# Nanobody variants against 2-isopropylmalate synthase

The target was bacterial 2-isopropylmalate synthase, an enzyme of leucine biosynthesis; the sequence used may be only one domain. Its site consisted mainly of β-strands bearing both hydrophobic and charged side chains, bordered by loops and parts of helices.

Target sequence: MGRSAFAHKGGVHVSAVTKNSAAYEHMPPELVGNSRRVLVSDMAGKSNIAYKAKALGIDLDKKNALGKVVREVKLMEDKGYQFDAADGSLSVLMKKAVGQFVEPFTLECFSVVTSRTLDNPCLSQATIKISVGGEEELTAAEGNGPVNALDHALRKALTKFYPQIKEMHLVDFKVRTLEGSEGTAAGVRVLLDSTDGSELWSTTGVSENIIEASWQALIDSIEYKLSKDRKKR

Starting binder, a 117-residue nanobody (VHH): EVQLVESGGGLVQPGRSLTLSCAASGSTFSFQFSGWYRQAPGKQRELVAAIGNFETYYADSVKGRFTISRDNAKNSIYLQMNSLRPEDTALYYCARRDEDRSSYQYWGQGTQVTVSS

Structure prediction before any mutation:
């Protein structure tokens, strides 16, 4: 719950925004698709995180999980992560904090090679090795860019173990440089939108290396999908 | 205040075509993600088609028949629906997401598509 007096960068206490019910009562988020007309630029407040947890069906009351999530979100946002735009990443983080997360696979390694020739656009090729329950899978794929190739290879490897991965599609990919960096060590933030035809979710990654940032967002997206499908069983 | 207005629905015979439109008004936001959803009576809402800057998504049931497109100058998206079938009967919703605020998704009121003889 909230409105515009609520969500200004750096200056508004989220708990007050969350308790102003008039805007929520007139425009319920599910009915009109808008959750807020008032924006909070920082997800680190307890009230905002508690609100998001309730909307995601995650109980943060046990074992001081709310305080733990708030602290972890603050630490990660100091590094450049953006959780107010990344509900999928936040959901995974919350589930890990309450012990409701099961690792779906282990990464052994990946490589990505991007090449360009005079006659062709950039061609990227990825090879990835993962294991699930001690069983290894090694795949390769091509893409029109390094993240695209890596995504294809990862999903090809995971589909053997998790057929529901075939339902997932990456729809949008956004990269931004992080503010305040000197020109030599600037990091990047990746935001990734995914869907399985019934739900849309966003995930985030931060690194000086765009492939690494993209990997973080990809992993969160897959972990979100597998976690929510397990709950529905 | 952002408003999404769908149009182009109606009653059509199987095998015919319709074009749905979704225009945004009251917005200065750049919309990067845009999609069409549908919900048939008694069923879950499903994503039919989506357009962003990565992959264009189509549900398996509509691949090859439906085409999503975007006209940024008119702040609009479209769904070209060819070879319509009775199972395409549903209320179709437009959804668009603010580029910088991916947790905000705006929805239209929906437009009814009915495919029957």
């Amino acid at each position: 719950m909230g409105r515009s007096a609520f969500a200004h960068k750096g200056g508004v206490h989220v708990s007050a925004v969350t308790k102003n019910s008039a805007a929520y009562e007139h425009m319920p988020p599910e009915l009109v698709g808008n959750s807020r007309r008032v924006l909070v630029s920082d997800m680190a407040g307890k009230s905002n995180i508690a609100y998001k947890a309730k909307a995601l069906g995650i109980d943060l009351d046990k074992k001081n999980a709310l305080g733990k999530v708030v602290r972890e979100v603050k630490l990660m946002e100091d590094k450049g992560y953006q959780f107010d735009a990344a509900d999928g990443s936040l959901s995974v983080l919350m589930k890990k904090a309450v012990g409701q997360f099961v690792e779906p696979f282990t990464l052994e390694c990946f490589s990505v090679v991007t090449s360009r020739t005079l006659d062709n656009p950039c061609l990227s090729q990825a090879t990835i090795k993962i294991s699930v329950g001690g069983e290894e899978e090694l795949t390769a794929a091509e893409g029109n860019g390094p993240v695209n190739a890596l995504d294809h290879a990862l999903r090809k490897a995971l589909t053997k173990f998790y057929p529901q991965i075939k339902e997932m599609h990456l729809v949008d990919f956004k990269v931004r440089t992080l503010e305040g960096s000197e020109g030599t060590a600037a990091g990047v933030r990746v935001l990734l939108d995914s869907t399985d035809g019934s739900e849309l979710w966003s995930t985030t990654g931060v690194s000086e290396n765009i492939i690494e940032a993209s990997w973080q967002a990809l992993i969160d997206s897959i972990e979100y999908k597998l976690s929510k499908d397990r709950k529905k069983r | 205040e952002v408003q999404l207005v769908e149009s182009g629905g109606g009653l059509v015979q199987p095998g015919r075509s319709l074009t749905l439109s979704c225009a945004a008004s009251g917005s200065t936001f750049s919309f990067q993600f845009s999609g069409w959803y549908r919900q048939a009576p008694g069923k879950q809402r499903e994503l039919v088609a989506a357009i962003g800057n990565f992959e264009t998504y189509y549900a398996d049931s509509v691949k090859g028949r439906f085409t999503i497109s975007r006209d940024n100058a008119k702040n609009s998206i479209y769904l070209q629906m060819n070879s319509l079938r009775p199972e395409d009967t549903a209320l179709y919703y437009c959804a668009r997401r603010d580029e910088d605020r991916s947790s905000y998704q705006y929805w239209g009121q929906g437009t009814q598509v009915t495919v029957s003889s």

All structures and mutation effects came from computational prediction, not measurement. Numbering is sequential along each chain and follows no antibody scheme. Each trial was built on and compared with the incumbent, the best design so far.

## 1. Tyr57Lys

Tyr57, in the binder's CDR2, rested against target His169, Thr195 and Gly197. The Tyr57Lys variant was predicted to bind far less avidly than the incumbent and was dropped. No reliable pose emerged, but a flexible, charged lysine was probably a poor substitute for the ring's broad packing surface.

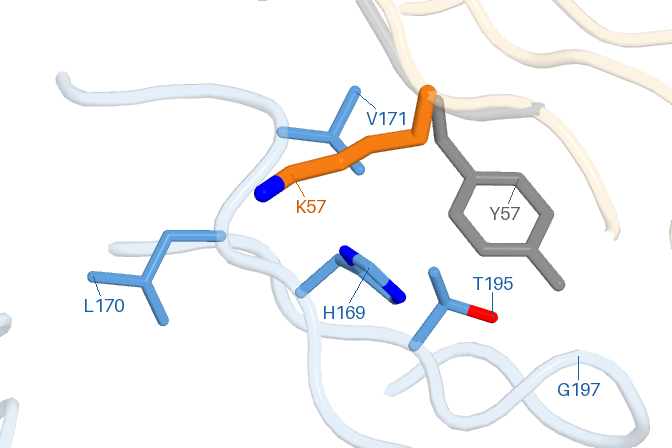
Tyr57Lys laid onto the earlier pose, with the old side chain gray, the new one orange, and target residues including His169, Thr195 and Gly197 blue. Here and below, any dashes link polar atoms that lie close in one sampled model; a bond that most other predictions lack is treated as absent in the text.

## 2. Phe33Met + Phe54Pro

Phe33 in CDR1 touched target Val171 and Leu200. Phe54 in CDR2 lay against target Asn148 and Leu170 through Phe173, with a backbone hydrogen bond to Val171. With both mutations in place, the binder was predicted to underperform the incumbent, and neither was kept. The variant could not be placed with confidence. Proline lacks an amide hydrogen and may have disrupted backbone pairing, though neither mutation was tested alone.

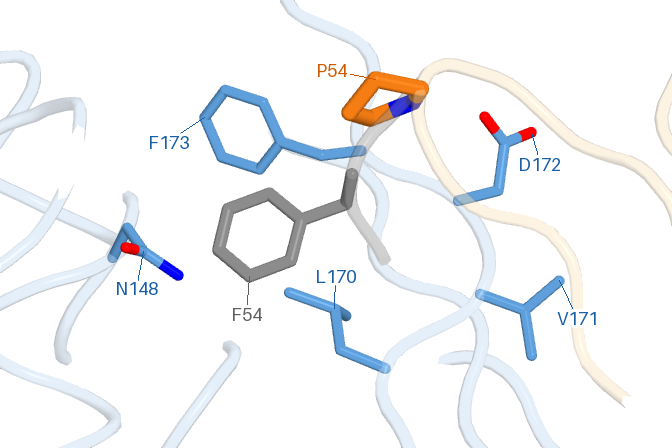
Phe54Pro beside target Asn148 and Leu170 through Phe173.

## 3. Gln32Ser + Phe54Leu

Gln32 in CDR1 touched target Asp172, while binder Phe54 met target Asn148 and the Leu170–Phe173 strand. When both mutations were applied, predicted binding strengthened, and the variant became the incumbent.

Ser32 still touched Asp172, and Leu54 kept the strand contacts and backbone bond but no longer reached Asn148. In the shifted pose, binder Asn53 packed against target Asp172 and binder Glu55 hydrogen-bonded to target His169, while framework Leu47 left target Gly197. Smaller side chains may have let CDR2 settle better along the strand, but the credit could not be divided between them.

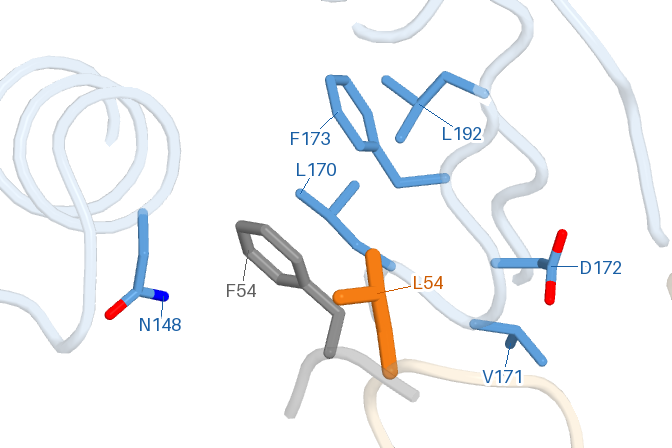
Phe54Leu with target Asn148, Leu170 through Phe173, and Leu192.

## 4. Arg97Trp

Arg97 in CDR3 leaned on target Leu200 in the incumbent. With Arg97Trp in place, the binder was expected to bind far worse, so arginine stayed. No trustworthy pose was obtained. A rigid indole may have been too bulky, and it removed a positive charge that had paired with target Asp193 in the starting design.

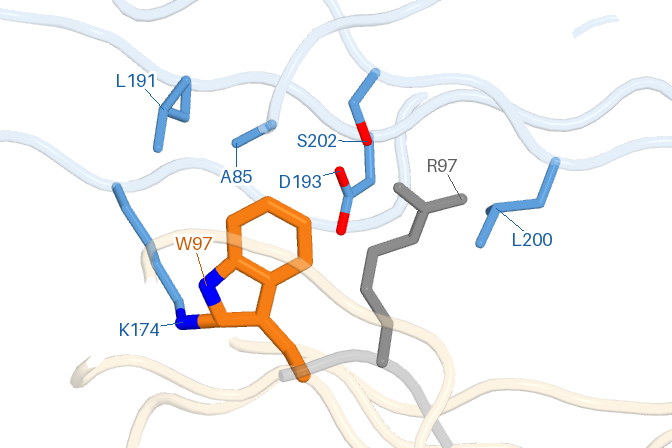
Arg97Trp near target Leu191, Asp193, Leu200 and Ser202.

## 5. Leu54Glu

Binder Leu54 packed along target Leu170 through Phe173. Grafting Leu54Glu onto the incumbent greatly loosened its predicted grip, and the mutation was discarded. The binder's placement was uncertain. Glutamate probably paid a price for bringing negative charge against hydrophobic residues and near target Asp172.

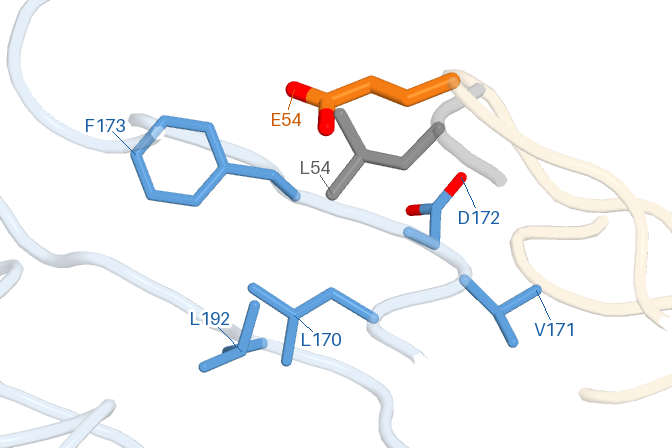
Leu54Glu laid onto the earlier pose, with target Leu170 through Phe173 and Leu192.

## 6. Leu54Val

Besides packing on the strand, binder Leu54 shared a backbone hydrogen bond with target Val171. The Leu54Val variant was predicted to bind less avidly than the incumbent, which stood.

Valine kept the same partners and backbone bond, but the pose moved: binder Glu55 lost its packing against target Leu170, and binder Leu47 regained target Gly197. The contacts did not clearly explain the loss, though a shorter, β-branched side chain may have filled the space less well.

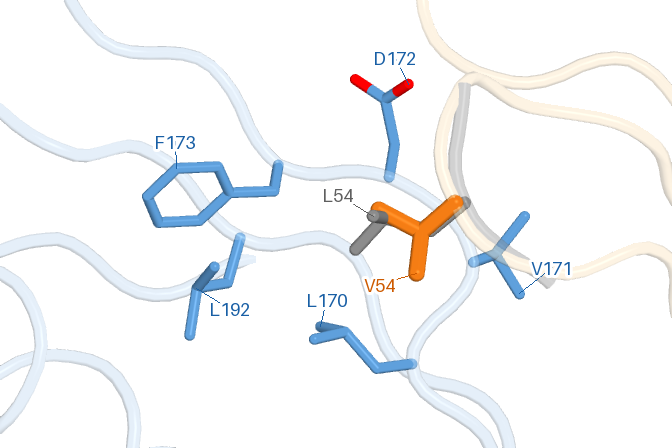
Leu54Val against target Leu170 through Phe173 and Leu192.

## 7. Tyr57Ser

Binder Tyr57 still covered target His169, Thr195 and Gly197. With Tyr57Ser in place, the modelled binder underperformed the incumbent and was set aside.

Serine only grazed those residues. The shifted pose added contacts elsewhere, including a salt bridge from binder Arg97 to target Asp193, but these apparently did not compensate. Together with the lysine result, this suggested that the patch favored a broad ring.

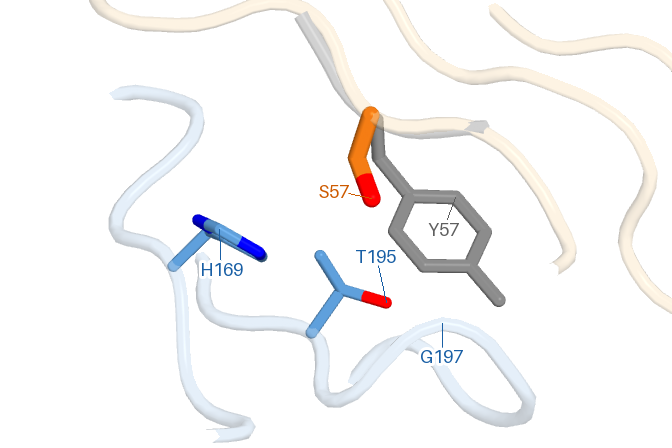
Tyr57Ser with target His169, Thr195 and Gly197, the old binder laid onto the new pose.

## 8. Glu55Asp

Glu55 in CDR2 packed against target His169 and Leu170, hydrogen-bonding to the histidine and pairing backbones with the leucine. When Glu55Asp was applied, computed binding weakened sharply, so glutamate was retained. The prediction gave no dependable pose. Aspartate has the same charge but is one methylene shorter, so reach toward His169 or backbone preference probably mattered.

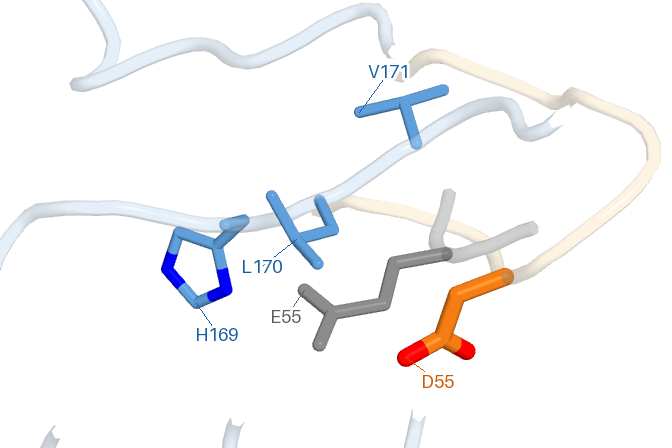
Glu55Asp next to target His169, Leu170 and Val171.

## 9. Arg97Phe

Binder Arg97 lay against target Leu200. With Arg97Phe in place, the binder was expected to bind far worse, and the incumbent was unchanged. Its contacts could not be reliably assigned. As with tryptophan, an uncharged aromatic ring seemed ill suited to this position despite the neighboring leucine.

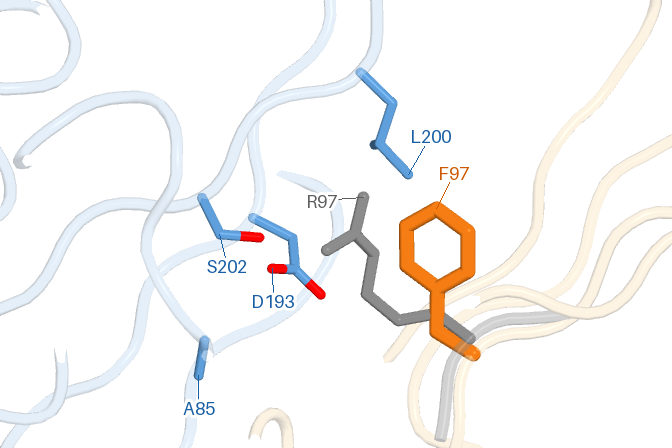
Arg97Phe laid onto the earlier pose, with target Ala85, Asp193, Leu200 and Ser202.

## 10. Leu54Gln

Binder Leu54 contacted target Leu170, Val171, Asp172 and Phe173. Grafting Leu54Gln onto the incumbent loosened its modelled grip severely, and leucine stayed. No convincing pose was found. Because glutamine is neutral, charge alone was unlikely to explain the glutamate result; this largely hydrophobic patch appeared to disfavor polar side chains.

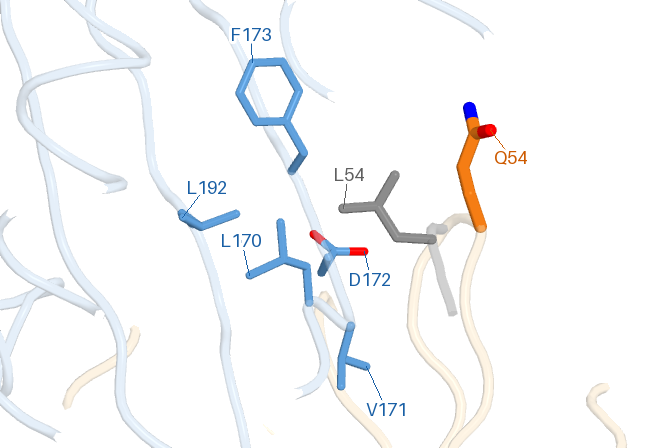
Leu54Gln laid onto the earlier pose, beside target Leu170 through Phe173 and Leu192.

## 11. Phe33Val

In the incumbent, binder Phe33 packed only against target Leu200. The Phe33Val variant was predicted to bind far more avidly and became the new incumbent.

Although smaller, valine reached target Val171, Asp172 and Asp193 as well as Leu200. The pose shifted, costing the packing of binder Glu55 against target Leu170 and of binder Ser102 against target Ala85. The phenyl ring may have held CDR1 away from a surface that compact valine could approach.

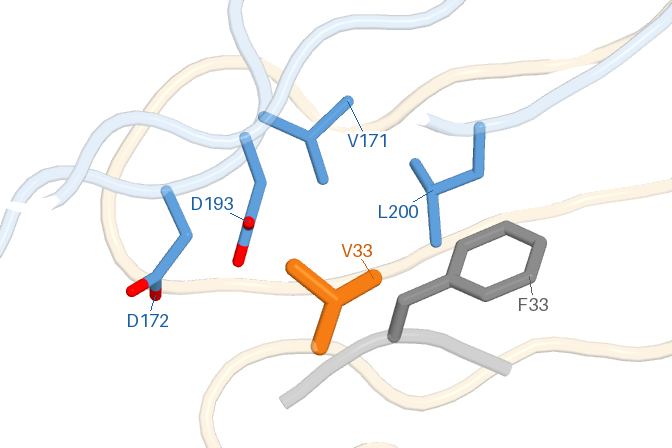
Phe33Val among target Val171, Asp172, Asp193 and Leu200.

## 12. Gln105Leu

Gln105 in CDR3 just brushed target Leu200. With Gln105Leu in place, the binder roughly matched the incumbent in predicted binding, and the mutation was not carried forward. Leucine packed against Leu200, and a shift brought binder Leu47 back to target Gly197. These added contacts apparently offered little net benefit.

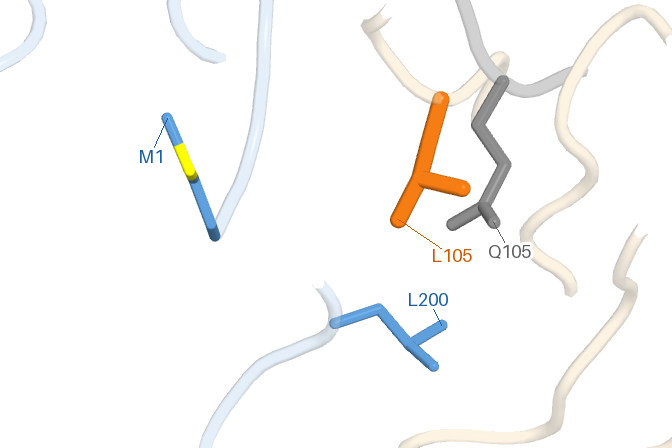
Gln105Leu with target Met1 and Leu200.

## 13. Arg97Lys

Binder Arg97 now formed a salt bridge with target Asp87, packed against target Leu200 and hydrogen-bonded to that leucine's backbone. When Arg97Lys was applied, predicted binding strengthened, and the variant took over as incumbent.

Lysine paired with target Asp193 instead. As the pose adjusted, binder Ser102 gained a hydrogen bond to the backbone of target Asp87, and binder Glu55 again packed against target Leu170. Losses included the salt bridge from binder Asp100 to target Arg176. Unlike the aromatic replacements, lysine preserved the positive charge, and its smaller tip may have fitted better beside Asp193.

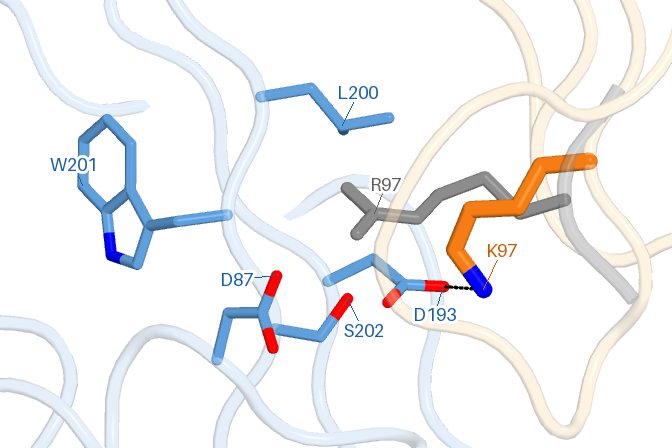
Arg97Lys near target Asp87, Asp193 and Leu200.

## 14. Ser102Ile

Ser102 in CDR3 hydrogen-bonded to the backbone of target Ala85, Ala86 and Asp87. With Ser102Ile in place, the binder was expected to bind worse, so serine was kept. The binder adopted a different pose, with isoleucine against target Gln82, Ala85 and Leu191. That packing probably could not repay the loss of the hydroxyl's hydrogen bonds.

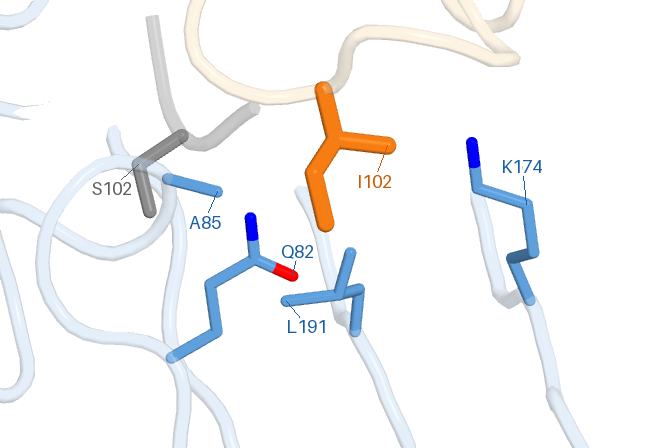
Ser102Ile with target Gln82, Ala85, Lys174 and Leu191, the old binder laid onto the new pose.

## The best design and what the target favored

The best design carried Gln32Ser + Phe33Val + Phe54Leu + Arg97Lys. It was predicted to bind far better than the start, with a confidently modelled interface.

Final sequence: EVQLVESGGGLVQPGRSLTLSCAASGSTFSFSVSGWYRQAPGKQRELVAAIGNLETYYADSVKGRFTISRDNAKNSIYLQMNSLRPEDTALYYCARKDEDRSSYQYWGQGTQVTVSS

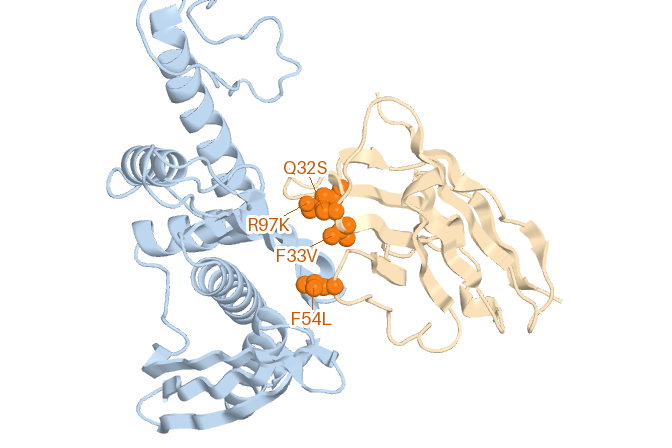
The final complex, with the target pale blue, the binder pale orange and side chains that differ from the start as orange spheres.

The predictions favored a binder whose CDR2 paired its backbone with target Leu170 and Val171. Along that strand, they preferred leucine at binder position 54, glutamate at 55 to reach target His169, and tyrosine at 57 to cover target His169, Thr195 and Gly197. In CDR1 they favored compact, hydrophobic Val33, alongside Ser32, whose own effect was never isolated. In CDR3 they favored Lys97 opposite target Asp193 and small, polar Ser102 against the target backbone at Ala85–Asp87.

On the binder, the predictions argued against polar side chains or the shorter valine at 54, aspartate at 55, lysine or serine at 57, phenylalanine at 33, aromatic rings at 97 and isoleucine at 102. Overall, they rewarded side chains of fitting size and polarity over added bulk.